Q: The target is a histidine kinase from a Chloroflexota bacterium: MTDTAEHRAMADTAEQLRRLKNTIMGASHRLSLLSRSPELARESDTLRQIAMELQSNVEQLERLLASVRRGR

The starting antibody Fv, numbered sequentially along each chain, is: VH: QVQLVQSGAEVKKPGSSVKVSCKASGYTFDDYILSWVRQAPGQGLEWMGRILHGFDTTNYAQKFQGRVTITADKSTSTAYMELSSLRSEDTAVYYCARTDLSGDNYDGLDYWGQGTTVTVSS VL: QSVLTQPPSASGTPGQRVTISCSGSSSIAGTLFINWYQQLPGTAPKLLIYDNNKRARGVPDRFSGSKSGTSASLAISGLQSEDEADYYCAAWDDDTRSNVFGGGIKLTVL

A: Every structure, gain, loss and neutral result here is a computational estimate rather than a measurement.

Q: What does light-chain S27→M + F33→Y do? S27 grazes target R69, and F33 rests against target E15, R18 and R19.

A: The mutant underperforms the starting design in silico, so the start remains the running best. No reliable pose emerges to explain why.

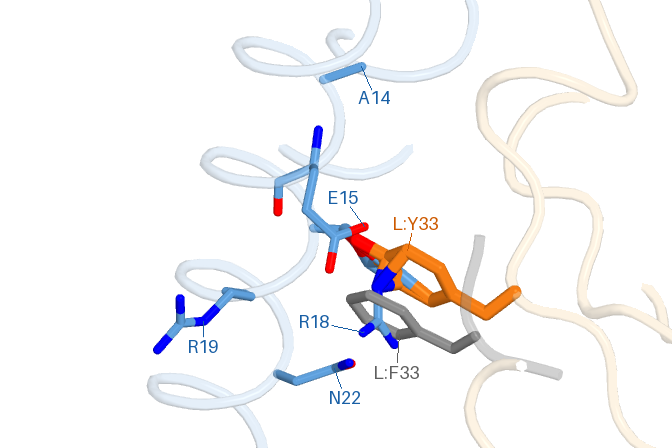
Light-chain F33→Y, old side chain gray and new orange, with target E15, R18 and R19 in blue. Dashes in these pictures mark polar contacts in a single prediction; some don't hold up in repeat predictions, and the text doesn't count them.

Q: And heavy-chain R50→F + light-chain D95→S? R50 has no stable target contact, while D95 touches target A66 and forms a salt bridge with R70.

A: This is expected to hurt badly. The pose is uncertain, so the lost charge pair is only one possible cause.

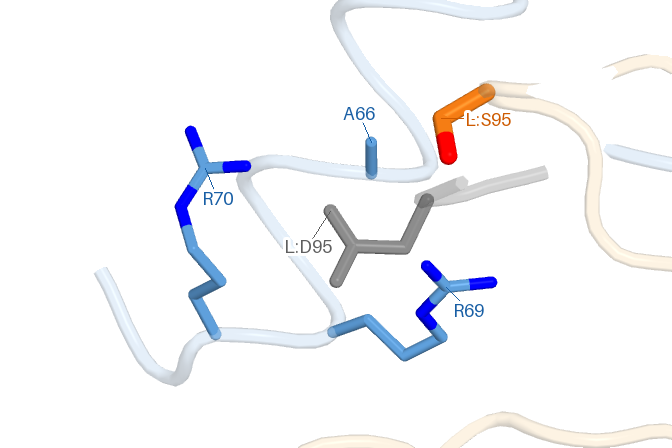
Light-chain D95→S beside target A66, R69 and R70.

Q: Heavy-chain L101 lies against target H29, and G103 brushes target R30. What about L101→H + G103→Q?

A: It is predicted to be deleterious. H101 still meets target H29, Q103 finds no steady partner, and light-chain I28 and T31 gain contacts with target R69 and A11. These contacts leave the decline unexplained.

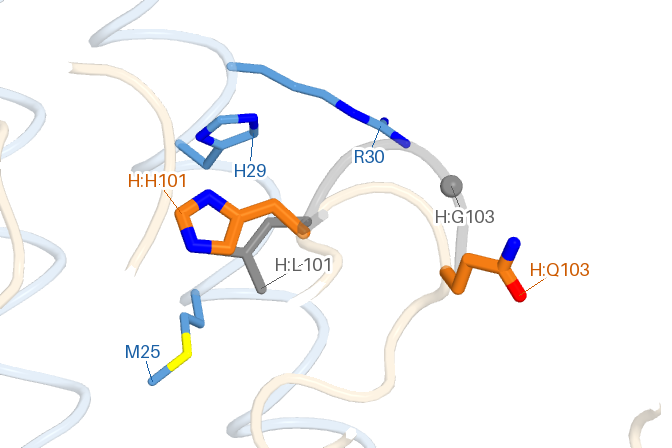
Heavy-chain L101→H + G103→Q near target M25, H29 and R30.

Q: How about heavy-chain L101→T + light-chain N52→E? L101 touches target H29, while N52 has no lasting contact.

A: The pair underperforms in silico, with no dependable pose. Position 101 may prefer a nonpolar side chain, though either mutation could be responsible.

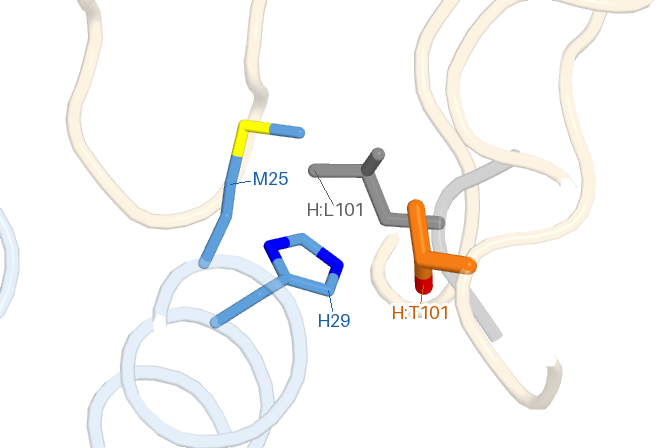
Heavy-chain L101→T with target M25 and H29.

Q: What of heavy-chain G54→M + light-chain D94→N? G54 skims target R48. D94 forms salt bridges with target R18 and K21, touches L65 and sits near the like-charged E62.

A: These mutations are expected to hurt. The antibody cannot be placed confidently, but neutralizing D94 plausibly costs its salt bridges.

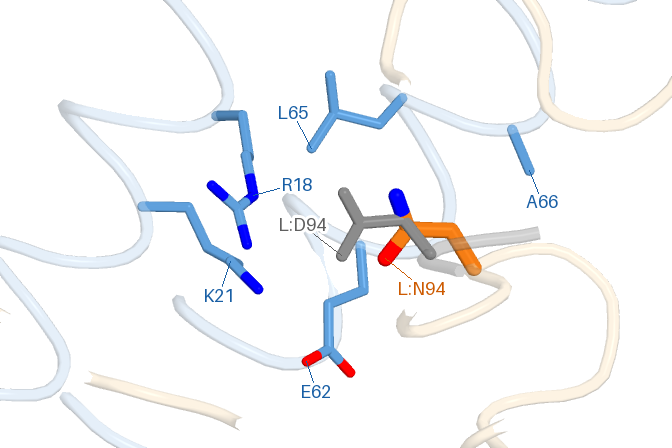
Light-chain D94→N among target R18, K21, E62 and L65.

Q: And heavy-chain L101→V + light-chain S27→Y + T31→D? L101 meets target H29, S27 grazes target R69, and T31 lacks a steady partner.

A: This mutant outperforms the start in silico and becomes the running best. Light-chain D31 forms salt bridges with target R18 and R69, makes a backbone hydrogen bond with R18, and nestles against A11, A14 and E15. V101 keeps target H29, and Y27 just reaches target H7. Heavy-chain Y106 loses target M25, and light-chain W92 its hydrogen bond to target R18. A carboxylate between arginines likely drives the gain, although it is not tested alone.

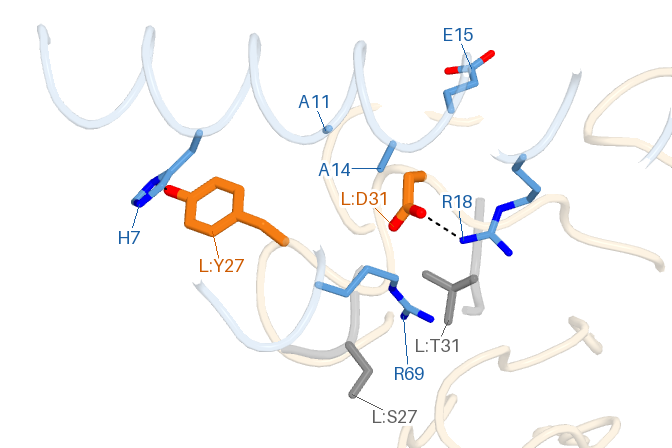
Light-chain T31→D + S27→Y, the old binder overlaid on the new pose, with target H7, R18 and R69.

Q: On that background, what does heavy-chain T28→S + light-chain F33→Y do? T28 brushes target R36, and F33 covers target E15, R18 and R19.

A: It is predicted to be deleterious. S28 makes no steady contact, Y33 loses target R19, and light-chain D31 loses target A14 and E15. Heavy-chain G54 gains a backbone hydrogen bond to target R48, but heavy-chain K74 nears target R36 and R48. Poorer packing and charge repulsion may both contribute.

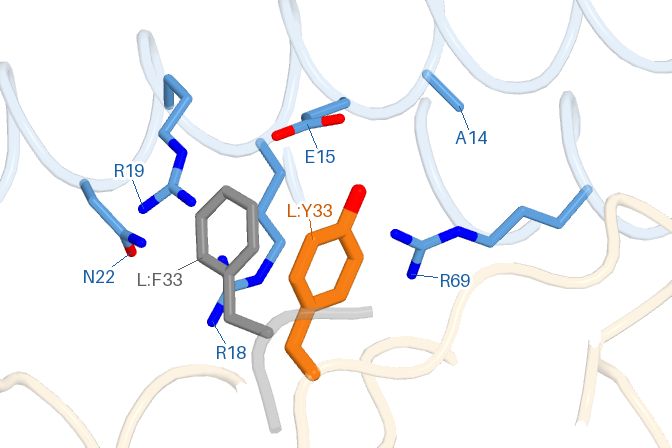
Light-chain F33→Y beside target E15, R18 and R19.

Q: What about heavy-chain D30→K + light-chain F33→Y + D51→N? D30 pairs with target R36 and D51 with target R19, which F33 also touches.

A: The combination is expected to hurt severely and yields no trustworthy pose. Removing acids that face arginines, and reversing one charge, probably spoils the electrostatic match.

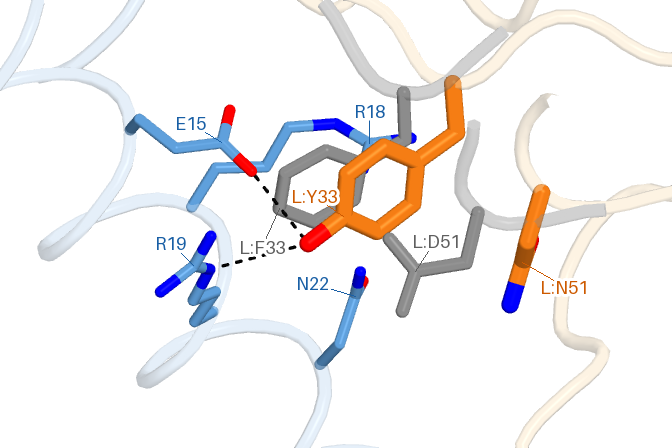
Light-chain F33→Y + D51→N near target E15, R18 and R19.

Q: Heavy-chain H53 has no stable target contact, and G54 only skims target S32. How does H53→L + G54→A fare?

A: It is predicted to be beneficial, and both mutations join the running best. L53 has no steady partner either, and A54 lightly touches target H29 and S32, so the contacts hardly explain the gain. Alanine might stiffen the loop.

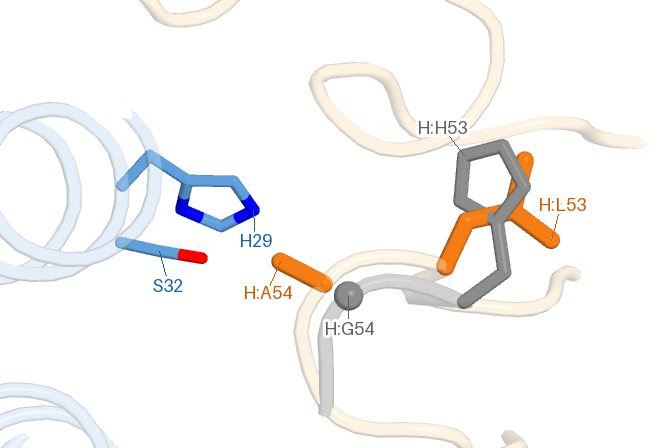
Heavy-chain H53→L + G54→A by target H29 and S32.

Q: And heavy-chain S102→E + N105→F? S102 makes a backbone hydrogen bond with target R30, while N105 has no consistent contact.

A: This pair is expected to help and is carried forward. F105 settles against target N22 and M25, as heavy-chain Y106 gives up N22. Heavy-chain I33 and L52 gain target H29 and M25, respectively. E102 only grazes target R30, so broader nonpolar packing seems the likelier cause.

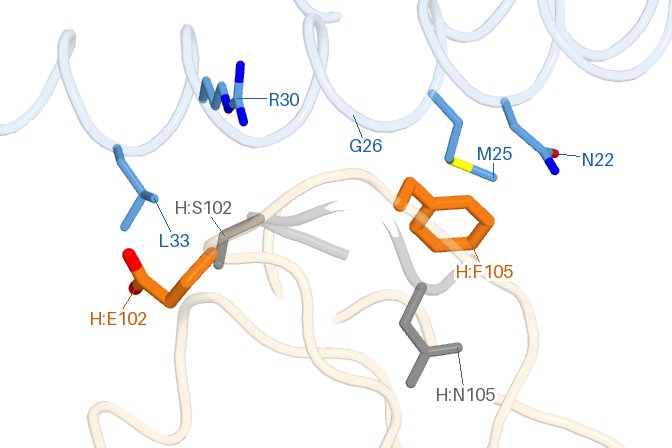
Heavy-chain S102→E + N105→F with target N22, M25 and R30.

Q: What happens with light-chain D31→F + D94→Y? Both aspartates pair with target R18, D31 also with R69 and D94 with K21.

A: The mutant underperforms the running best by a wide margin in silico. Both rings find contacts, F31 including target M10, A11 and A14, and Y94 including target R18, K21 and L65, but the salt bridges disappear. Packing apparently cannot replace charge here.

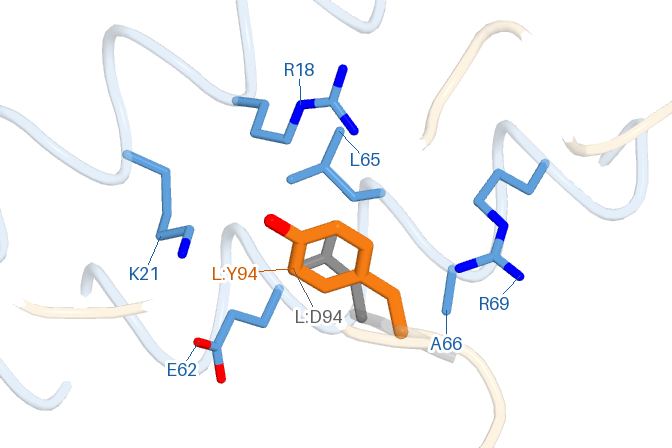
Light-chain D94→Y amid target R18, K21, E62 and L65.

Q: How about heavy-chain E102→P + light-chain D94→T? E102 brushes target R30, and D94 bridges target R18 and K21.

A: It is predicted to be strongly deleterious. P102 has no steady contact. T94 touches target L65 and hydrogen-bonds to R69, while light-chain D31 slips off target A11 and E15. The missing charge is again a likely cause, though proline may also distort its loop.

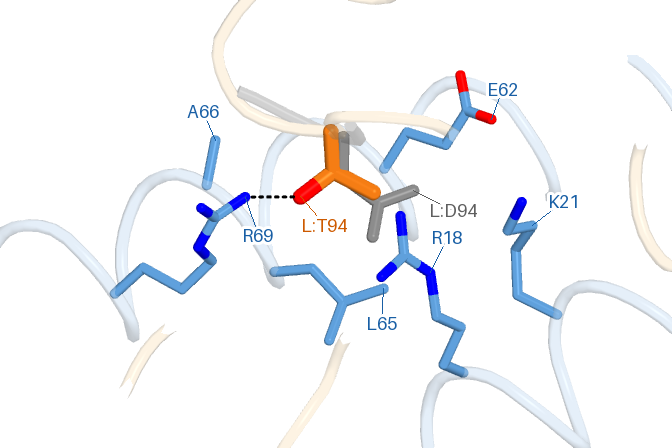
Light-chain D94→T with target R18, K21, L65 and R69.

Q: Light-chain L32 grazes target R18 and R69, and F33 spans target E15, R18 and R19. What does L32→Q + F33→Y give?

A: It is expected to hurt considerably. Q32 hydrogen-bonds to target R18, but Y33 retains only R18. Every mutant containing this tyrosine falls behind, suggesting its hydroxyl fits poorly, though it always comes with other mutations.

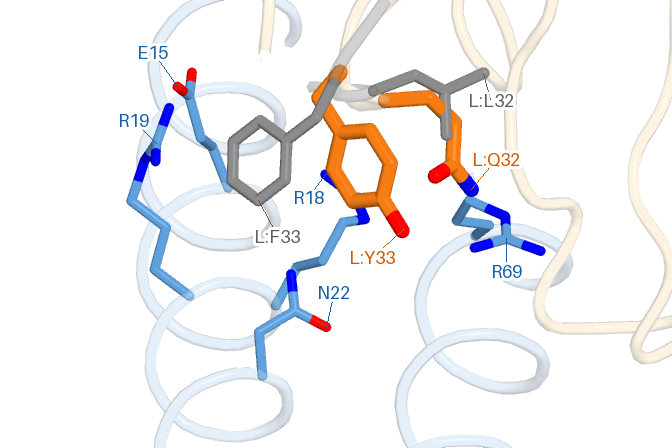
Light-chain L32→Q + F33→Y near target E15, R18, R19 and R69.

Q: And heavy-chain I33→M + light-chain D95→E? I33 leans on target H29, and D95 on target A66.

A: This one underperforms in silico. Both contacts persist, and E95 even adds a salt bridge with target R70. However, heavy-chain L52 loses target M25 and light-chain D31 loses target A11, so the longer side chains may disturb the fit elsewhere.

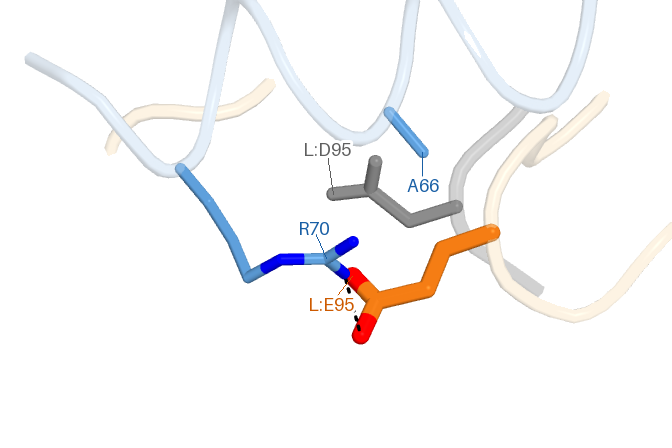
Light-chain D95→E beside target A66 and R70.

Q: What about heavy-chain F55→N + V101→S? F55 lies across target S28, H29, A51, M52 and Q55, and V101 also touches H29.

A: These mutations are predicted to be highly deleterious. No reliable pose results, but small polar side chains presumably cannot supply the same hydrophobic packing.

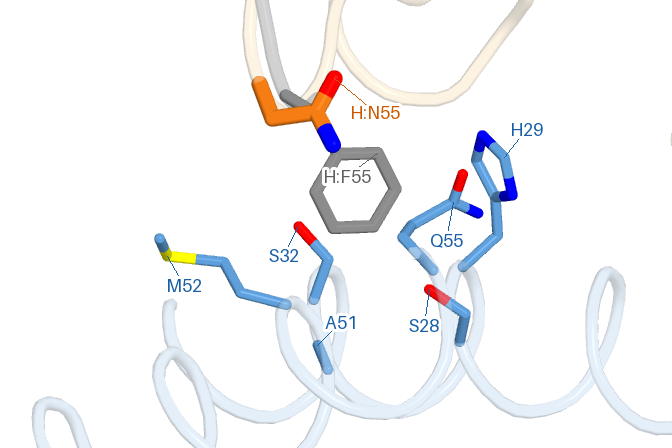
Heavy-chain F55→N, overlaid on the earlier design's pose, with target H29, A51, M52 and Q55.

Q: And heavy-chain L109→F + light-chain G30→E + L32→A? L109 has no stable contact, G30 skims target E15, and L32 skims target R18 and R69.

A: The mutant is predicted to be roughly neutral, so the running best stands. E30 hydrogen-bonds to target H7, A32 grazes target R18, and F109 finds no steady partner. Light-chain D31 loses target A11, perhaps offsetting the new bond.

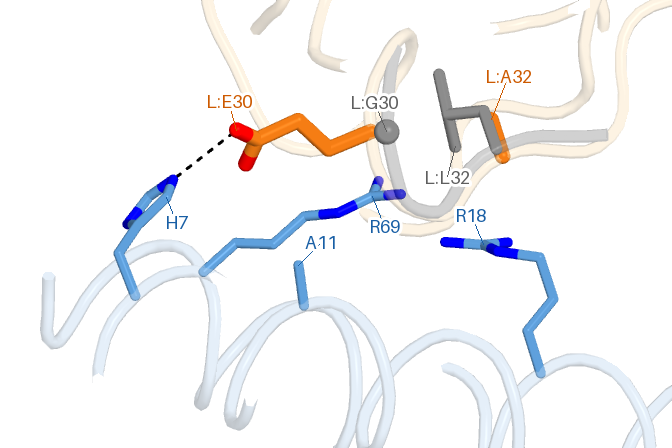
Light-chain G30→E + L32→A with target H7, A11, R18 and R69.

Q: Which design is best overall?

A: It carries heavy-chain H53→L + G54→A + L101→V + S102→E + N105→F and light-chain S27→Y + T31→D. It far outperforms the start in silico, with a moderately confident predicted interface.

Its sequence is: VH: QVQLVQSGAEVKKPGSSVKVSCKASGYTFDDYILSWVRQAPGQGLEWMGRILLAFDTTNYAQKFQGRVTITADKSTSTAYMELSSLRSEDTAVYYCARTDVEGDFYDGLDYWGQGTTVTVSS VL: QSVLTQPPSASGTPGQRVTISCSGSSYIAGDLFINWYQQLPGTAPKLLIYDNNKRARGVPDRFSGSKSGTSASLAISGLQSEDEADYYCAAWDDDTRSNVFGGGIKLTVL

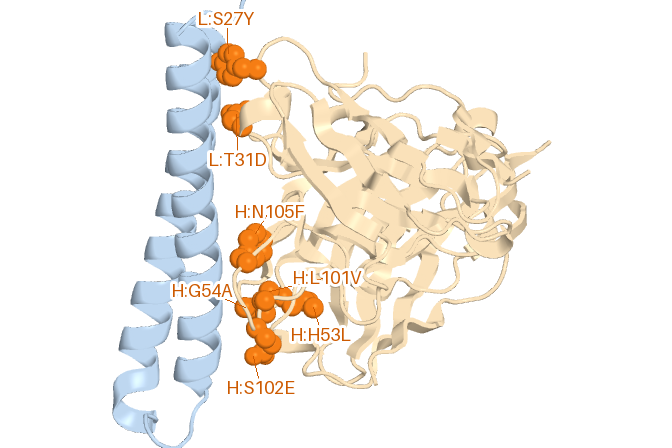
The final complex, with the target pale blue, the binder pale orange and mutated side chains as orange spheres.

Q: What does this target want from a binder?

A: The predictions favor light-chain aspartates at 31 and 94 facing target R18, K21 and R69, with light-chain F33 against target E15, R18 and R19. On the heavy chain they favor hydrophobic packing: aromatic F55 across target H29, A51 and M52, aromatic F105 on target N22 and M25, and aliphatic I33, L52 and V101 around target M25 and H29.

They disfavor removing acids that face the target's basic residues, tyrosine at light-chain 33, and polar replacements at heavy-chain 55 and 101. An added hydrogen bond or salt bridge need not help when packing is lost elsewhere. Because every mutant combines mutations, each preference remains an inference.